# A helical minibinder against a LuxR-family regulator

We started with a 64-residue minibinder that laid two helices against its target, a LuxR-family two-component transcriptional regulator from Algoriphagus.

The target sequence: MSKITLFHIDDHPLFSQGVSSLLKGDPQFQWLGEAIDAEYGKRQVAYLQPDIVLLDYFLPDTNGIALGKEISKFSPRSKLVLFTMENSPTVVKQALESRFFGFISKSVEREILIKTLTSVGNGEKIFPQLKDKEIEKNLDLSLFNQLSKREKEIALMVKKGFTSSEIAEKLFISLLTVNTHRRNLIQKLGFKNVAQLSAFLSNVKNH

The starting binder: SDERRRRLRRQMKGFLKYLREKIEEFEENVESGEVSLEELFKQLEDIVKSGEEFLEYMRRQLAQ

A model of the two together, with the target as the first chain:
Amino acid sequence: MSKITLFHIDDHPLFSQGVSSLLKGDPQFQWLGEAIDAEYGKRQVAYLQPDIVLLDYFLPDTNGIALGKEISKFSPRSKLVLFTMENSPTVVKQALESRFFGFISKSVEREILIKTLTSVGNGEKIFPQLKDKEIEKNLDLSLFNQLSKREKEIALMVKKGFTSSEIAEKLFISLLTVNTHRRNLIQKLGFKNVAQLSAFLSNVKNH
Amino acid sequence: SDERRRRLRRQMKGFLKYLREKIEEFEENVESGEVSLEELFKQLEDIVKSGEEFLEYMRRQLAQ
């Protein structure tokens, strides 16, 4: 019986250490390694060809769903699973649309984590059910609140309809810097454009 | 064994696809003229280092 192989990409190494410790006592699994950096992680996955890749959602310069799409090019048999602190319905929906096999909150108990990874290793798709809309708004607000202070300032000005030039003036930074922040913010949240960002921000204002 | 050989071939295929994308990015950066020579040299070093790391990994797999 072959073991289910895993690789983890997360910029907080304590989460990788915690998961690998939990799996050491389980003969179903083989831990292949971890990365704190997306580019190194992609290279390792390309050689290792793991059965499961665990991906944190927020990573430096990218997000776990965007990275998963890149990984699928190099390791198409790898089953992608988000492993994240937040159960945002927006992120859950994006993962479903991007052919992920699972979504696991980092707050789950060890038994649920092991059961989920076993099911995904056997080819099942495991996602949380979306809750009622009031709870969903709170979880999306929590996602917004994980943005940096600068990212939040820029997001709120975008919500108010300010142009990049107006944002640059108000924040005393260059237009190029504003455009870079806007692009990175949209990409970090997994949106295709400003309209999707604006729709997201409208949902969190009613909280 | 046949399973081992299939696994090693998959690993080679995945790594070759990764390298192809890195080489394509490097070519685009050379052609654009927008990337410094220092950064181009670093990208080339990373490509070579990636190949060396993969070869070392494969040698360890074959020595089992």

All the structures and effects on binding you will meet here were computed, and none was measured in a laboratory.

On the binder's first helix, Tyr18 lay among the target's Lys42, Arg43, Ala46 and Phe74, while Gln11 and Phe15 met the target's Tyr47. From the second helix, Phe54 and Tyr57 leaned on that same tyrosine, and Glu53 formed a salt bridge with the target's Arg43. Each mutant was built on the best design so far, the incumbent, and compared with it.

## Q11N and F54A

Once Q11N and F54A were introduced, the design became a much tighter binder in the prediction. Asn11 kept the hydrogen bond to the backbone of the target's Tyr47, and Ala54 still touched that residue. The binder's Phe15 gained contact with the target's Ala46, and its Glu53 with Tyr47, although its Tyr18 lost a hydrogen bond to the target's Glu39. Smaller side chains may have let the helices settle better, but neither swap was tested alone. Both were carried forward.

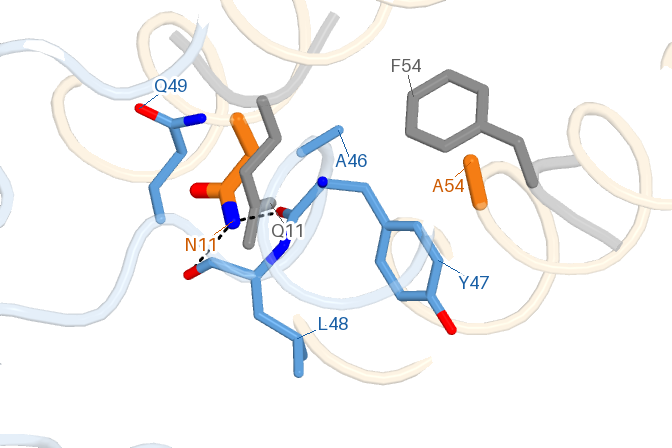
Q11N and F54A beside the target's Ala46, Tyr47, Leu48 and Gln49, with old side chains gray, new ones orange and target residues blue. In every panel, a dashed line is a polar contact in that particular model; the discussion ignores those that don't recur across predictions.

## I23V

Computed affinity after I23V stood level with that of the incumbent. Neither isoleucine nor valine made lasting contact with the target, which probably explains the indifference. The swap was left behind.

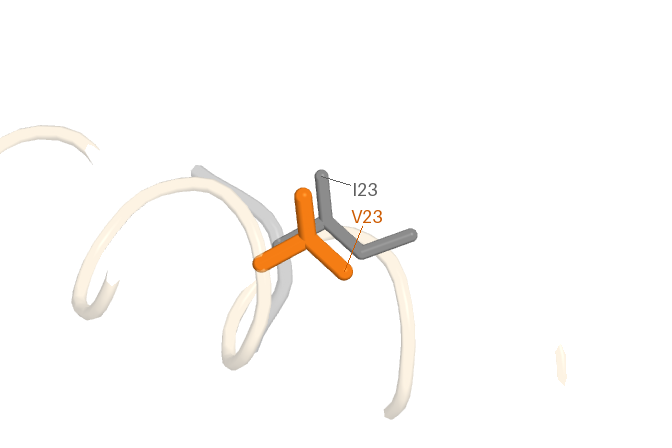
I23V, with no target residue near enough to be drawn.

## R10E, K17L, K22H and S50D

Predicted affinity for the mutant with R10E, K17L, K22H and S50D went down sharply. Asp50 gained a salt bridge to the target's Arg43, but His22 lost the one Lys22 had made to Glu39. Leu17 only grazed the target's Lys73 and Phe74, where lysine had made close contact and a backbone hydrogen bond, and Glu10 loosened the contact with the target's Arg77. The losses along the first helix plausibly outweighed the gain, and the incumbent stayed.

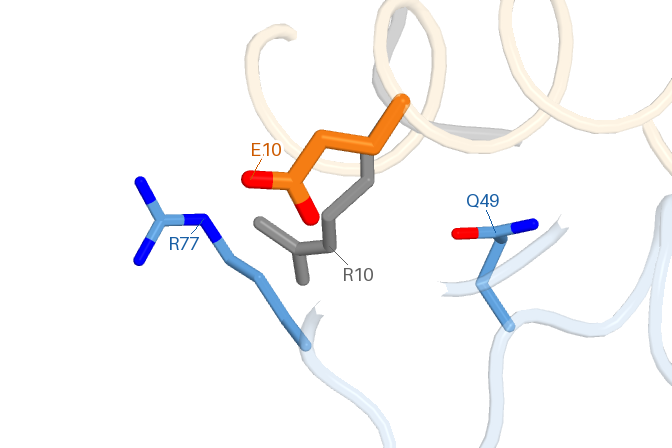
R10E near the target's Gln49 and Arg77.

## K17Y and S50Q

With K17Y and S50Q in place, the modelled binder became much weaker, and both were dropped. Tyr17 still rested on the target's Lys73 and Phe74, but without lysine's hydrogen bond to the Lys73 backbone. Gln50 touched the target's Arg43 as serine had. The missing bond or the added bulk might have mattered, though the contacts did not settle it.

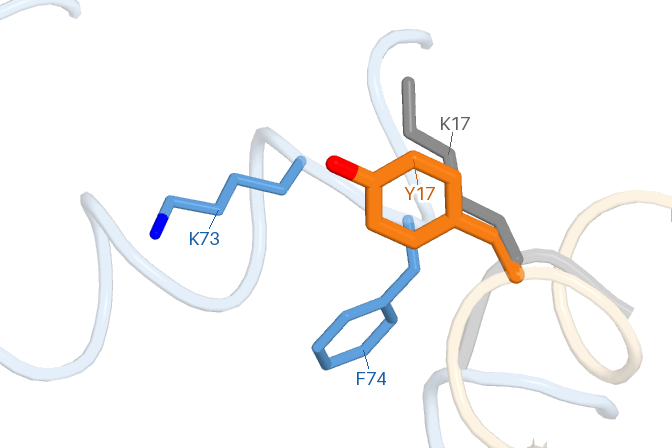
K17Y beside the target's Lys73 and Phe74.

## Y57T

Expected affinity after Y57T stood far below the incumbent's. Tyr57 had covered the target's Tyr47 and Leu48, and with threonine the binder could no longer be placed reliably. A short, branched side chain presumably could not replace that broad aromatic surface. Tyrosine stayed.

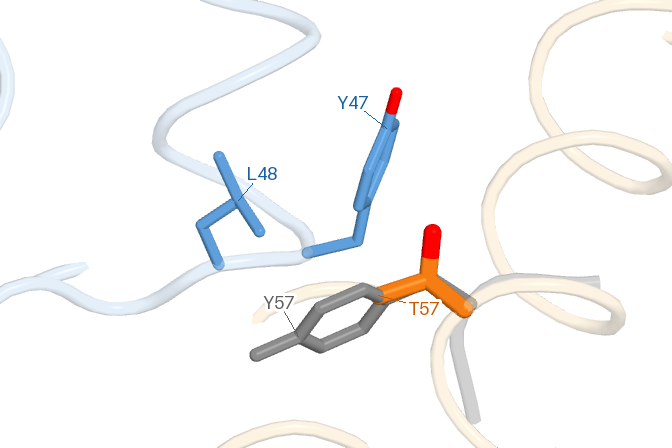
Y57T beside the target's Tyr47 and Leu48.

## E21M

Predicted affinity for the E21M mutant went up. In the incumbent, Glu21 had only brushed the target's Lys73 and Phe74, whereas methionine settled against both. A flexible, nonpolar side chain likely suited the phenyl ring and the lysine's hydrocarbon stem better. The binder's Lys22 also no longer sat near the positive charge of the target's Lys42. This mutant became the incumbent.

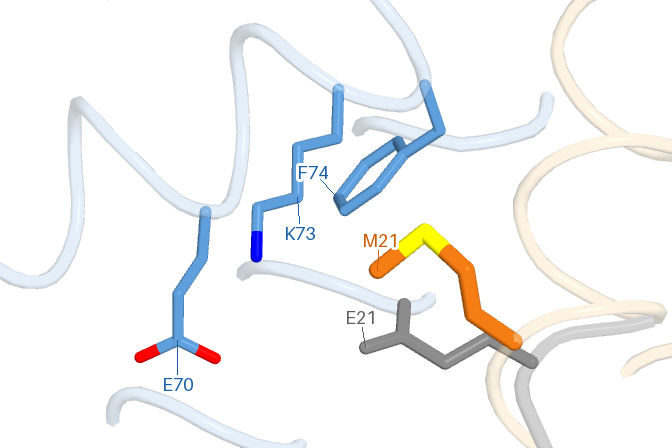
E21M with the target's Glu70, Lys73 and Phe74.

## Y18E

Once Y18E was introduced, the design became a far weaker binder by prediction. Tyrosine had nestled among the target's Lys42, Arg43, Ala46 and Phe74, while the mutant found no dependable position. You might expect glutamate to suit those basic neighbours, but the site apparently needed the ring's surface more than a charge. The swap was rejected.

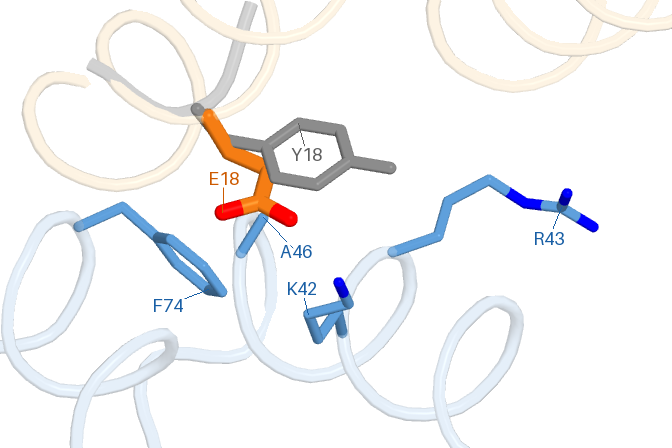
Y18E, laid onto the earlier design's pose, among the target's Lys42, Arg43, Ala46 and Phe74.

## Y18M and E53N

Modelled affinity after Y18M and E53N fell far below that of the incumbent, which remained. The binder's placement was uncertain. Besides the Tyr18 ring, it had given up Glu53, which paired with the target's Arg43, hydrogen-bonded to Gln44 and touched Tyr47. Methionine lacks a flat face and asparagine lacks a charge, so either could have been responsible.

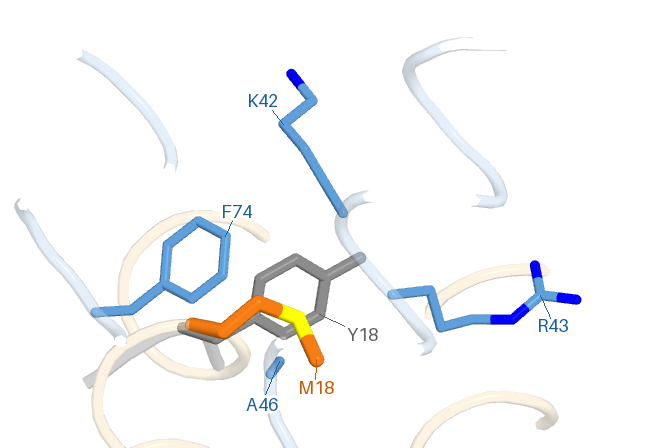
Y18M, laid onto the earlier design's pose, with the target's Lys42, Arg43, Ala46 and Phe74.

## R7L, Y18E, E53W and Y57E

Predicted affinity for the mutant with R7L, Y18E, E53W and Y57E dropped steeply, and no trustworthy pose emerged. Arg7 had been peripheral, but the other swaps replaced the binder's partners for the target's Arg43, Tyr47 and Phe74. Y18E had been damaging alone, so we learned little about its companions. None was kept.

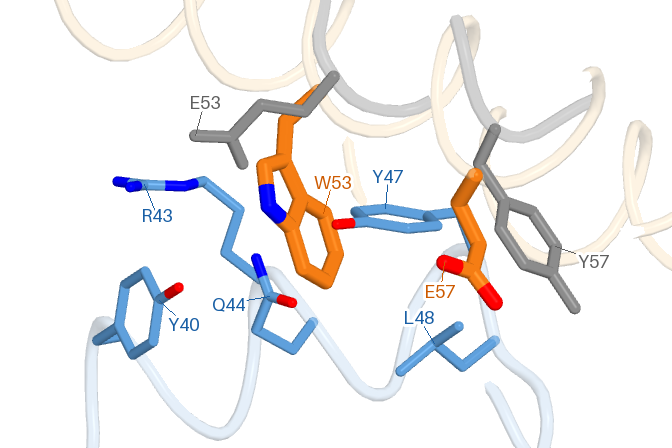
E53W and Y57E, laid onto the earlier design's pose, near the target's Tyr40, Arg43, Gln44, Tyr47 and Leu48.

## R10W and M58F

Once R10W and M58F were introduced, the modelled binder became neither tighter nor weaker. Trp10 lay against the target's Arg77 without arginine's like charge, and Phe58 reached the target's Tyr47, which methionine had only skimmed. New polar contacts included a salt bridge from the binder's Arg7 to the target's Asp51. The contacts did not explain why this brought no gain, and the incumbent stayed.

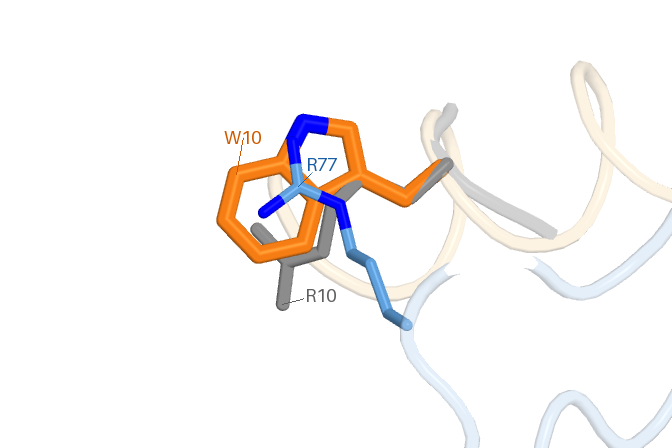
R10W against the target's Arg77.

## R10G

Computed affinity after R10G stood about level with the incumbent's. Glycine gave up both the contact with the target's Arg77 and the repulsion from it, while the binder's Arg7 again paired with the target's Asp51. These effects may have cancelled, or simply been small. The swap was not adopted.

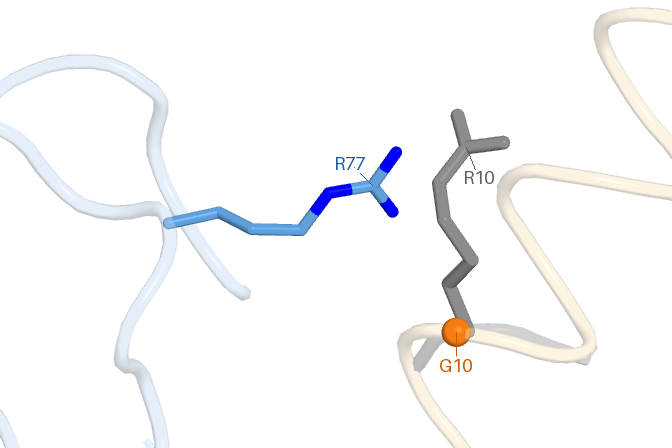
R10G near the target's Arg77.

## R7V, N11D, F15Y and K49R

Predicted affinity for the mutant with R7V, N11D, F15Y and K49R stayed much the same. Asp11 and Tyr15 remained against the target but lost the hydrogen bonds to its Tyr47 and Ala46 backbones, which suggested those bonds were dispensable here. Val7 made no lasting contact, and Arg49, like lysine, held a positive charge near the target's Arg43. Nothing was carried forward.

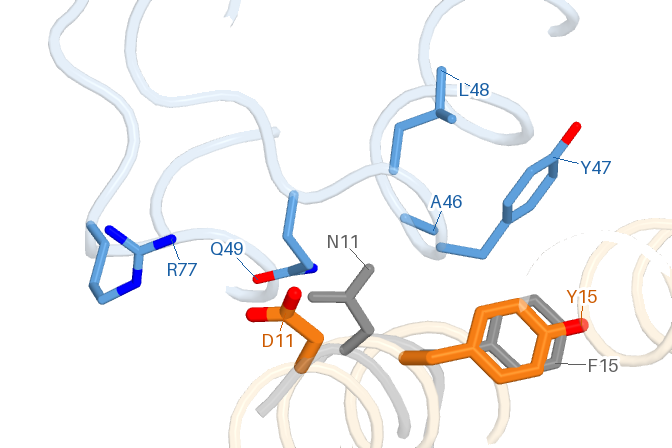
F15Y and N11D with the target's Ala46, Tyr47, Leu48, Gln49 and Arg77.

## N11F and E53D

With N11F and E53D introduced, the binder was predicted to be far weaker, and its pose became uncertain. Phenylalanine's side chain could not reproduce Asn11's hydrogen bond and may have been too bulky. Aspartate kept Glu53's charge but perhaps fell short of the target's Arg43 and Gln44. The two effects could not be separated, and both swaps were discarded.

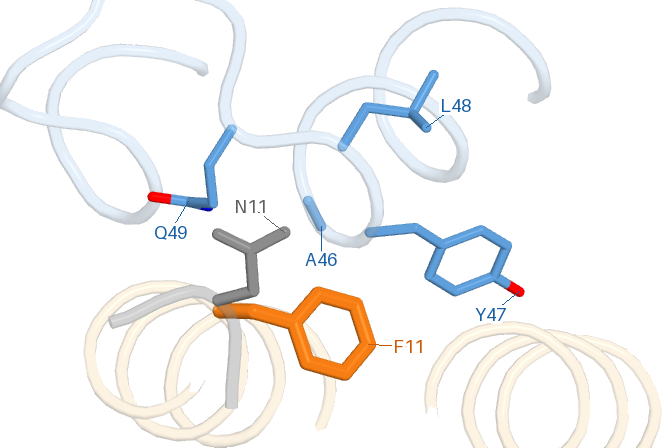
N11F beside the target's Ala46, Tyr47, Leu48 and Gln49.

## R7H and A54I

Expected affinity after R7H and A54I stood far below that of the incumbent, which was kept. His7 made no lasting contact, much like the tolerated Val7. Ile54 still touched the target's Tyr47, but the binder's Asn11, Phe15 and Glu53 lost contacts with the target's Gln49, Ala46 and Gln44, respectively. Bulk at position 54 may have propped the interface open, a reading consistent with the earlier mutant carrying F54A, though never isolated.

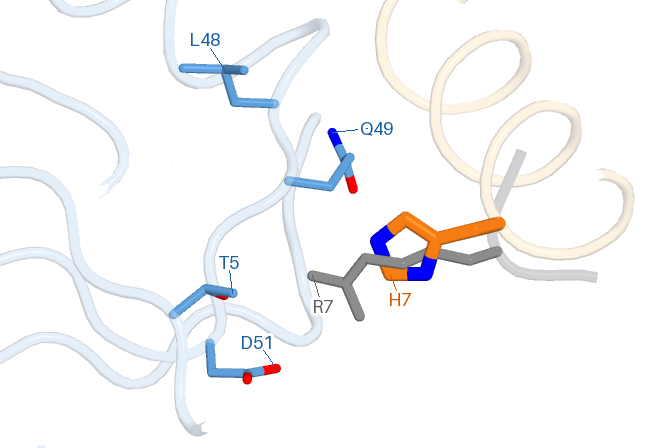
R7H near the target's Thr5, Leu48, Gln49 and Asp51.

## G14I

Predicted affinity for the G14I mutant went down a long way. Gly14 had made only glancing contact with the target's Ala46, Gln49 and Phe74, yet isoleucine left the binder without a reliable placement. The helix probably passed too close to the target here to fit a branched side chain. Glycine stayed.

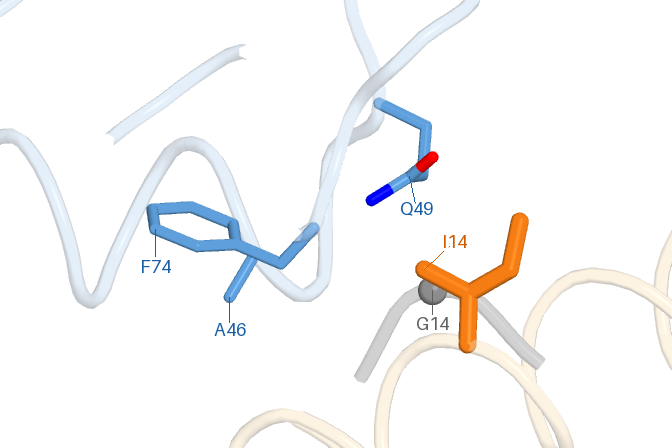
G14I facing the target's Ala46, Gln49 and Phe74.

## R10Q

Once R10Q was introduced, computed binding became neither tighter nor weaker. Glutamine kept the contact with the target's Arg77 without the like charge, and the binder's Arg7 paired with the target's Asp51. Relieving that repulsion seemed to be worth little, and the incumbent remained.

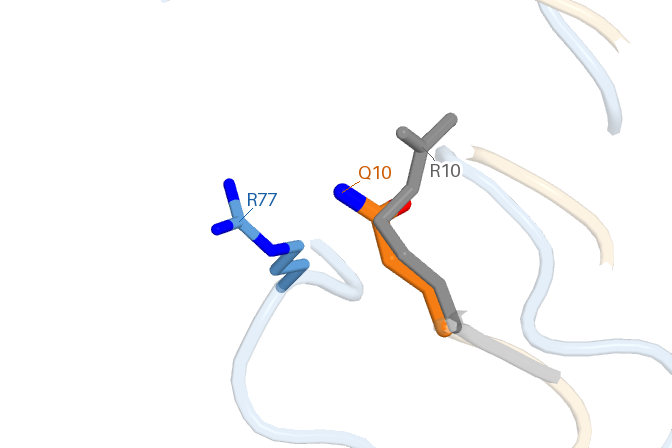
R10Q beside the target's Arg77.

## R10Y, D46S, K49E and M58F

Modelled affinity after R10Y, D46S, K49E and M58F stood above the incumbent's, and all four were kept. Glu49 turned a repulsion from the target's Arg43 into a salt bridge, while Ser46, like aspartate, hardly reached that arginine. Tyr10 rested on the target's Gln49 and Arg77, Phe58 met its Tyr47, and Asn11 added a hydrogen bond to its Leu48 backbone. Since R10W with M58F had been neutral, the charge reversal was an appealing explanation, but no mutant tested it alone.

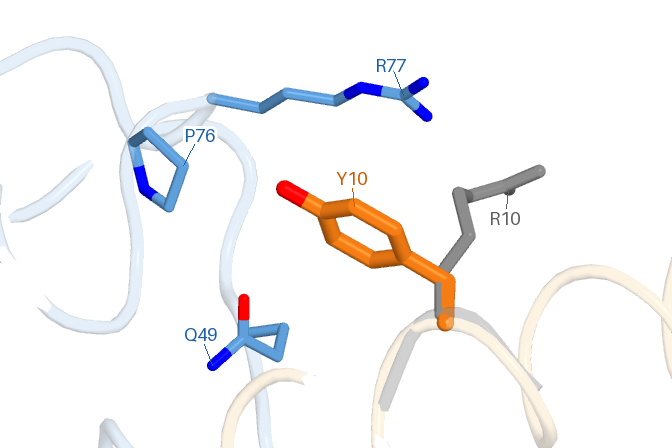
R10Y with the target's Gln49, Pro76 and Arg77.

## Y18E, in a different background

Predicted affinity for this Y18E mutant went down sharply. Tyr18 had still sat among the target's Lys42, Arg43, Ala46 and Phe74, and without it the pose was again unresolved. The newer contacts apparently could not compensate, and the swap was rejected.

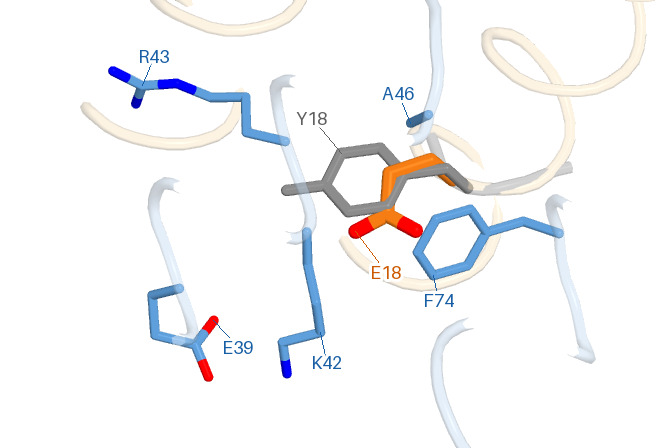
Y18E, laid onto the earlier design's pose, near the target's Glu39, Lys42, Arg43, Ala46 and Phe74.

## What this target wanted

The best design carried R10Y, Q11N, E21M, D46S, K49E, F54A and M58F. It was predicted to bind far better than the start, with a confidently modelled interface.

Its sequence: SDERRRRLRYNMKGFLKYLRMKIEEFEENVESGEVSLEELFKQLESIVESGEEALEYFRRQLAQ

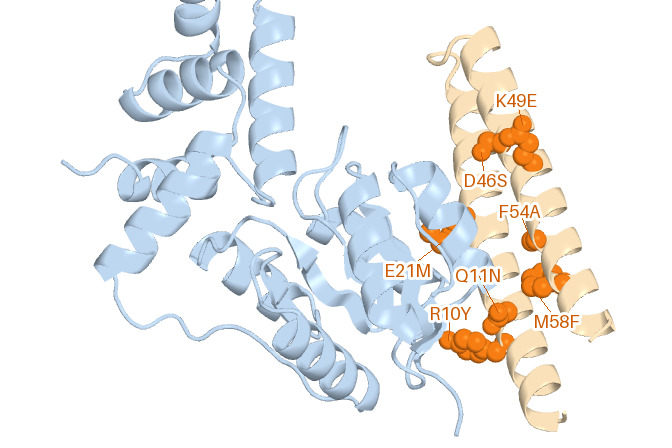
The final complex, with the target pale blue, the binder pale orange and side chains that differ from the start as orange spheres.

So what should you take away? The predictions favored aromatic anchors on both binder helices: Tyr18 among the target's Lys42, Arg43, Ala46 and Phe74, and Tyr57 over its Tyr47 and Leu48. They also favored nonpolar Met21 against the target's Lys73 and Phe74, and glycine at binder position 14.

Less certainly, because the swaps came in groups, they favored a small residue at binder position 54, a compact polar one at 11, lysines at 17 and 22, and glutamates at 49 and 53 facing the target's Arg43. Binder position 15 accepted either phenylalanine or tyrosine, and position 10 tolerated wide variety. The changes to avoid, by these predictions, were removing the anchoring rings and adding bulk where the helices ran close to the target.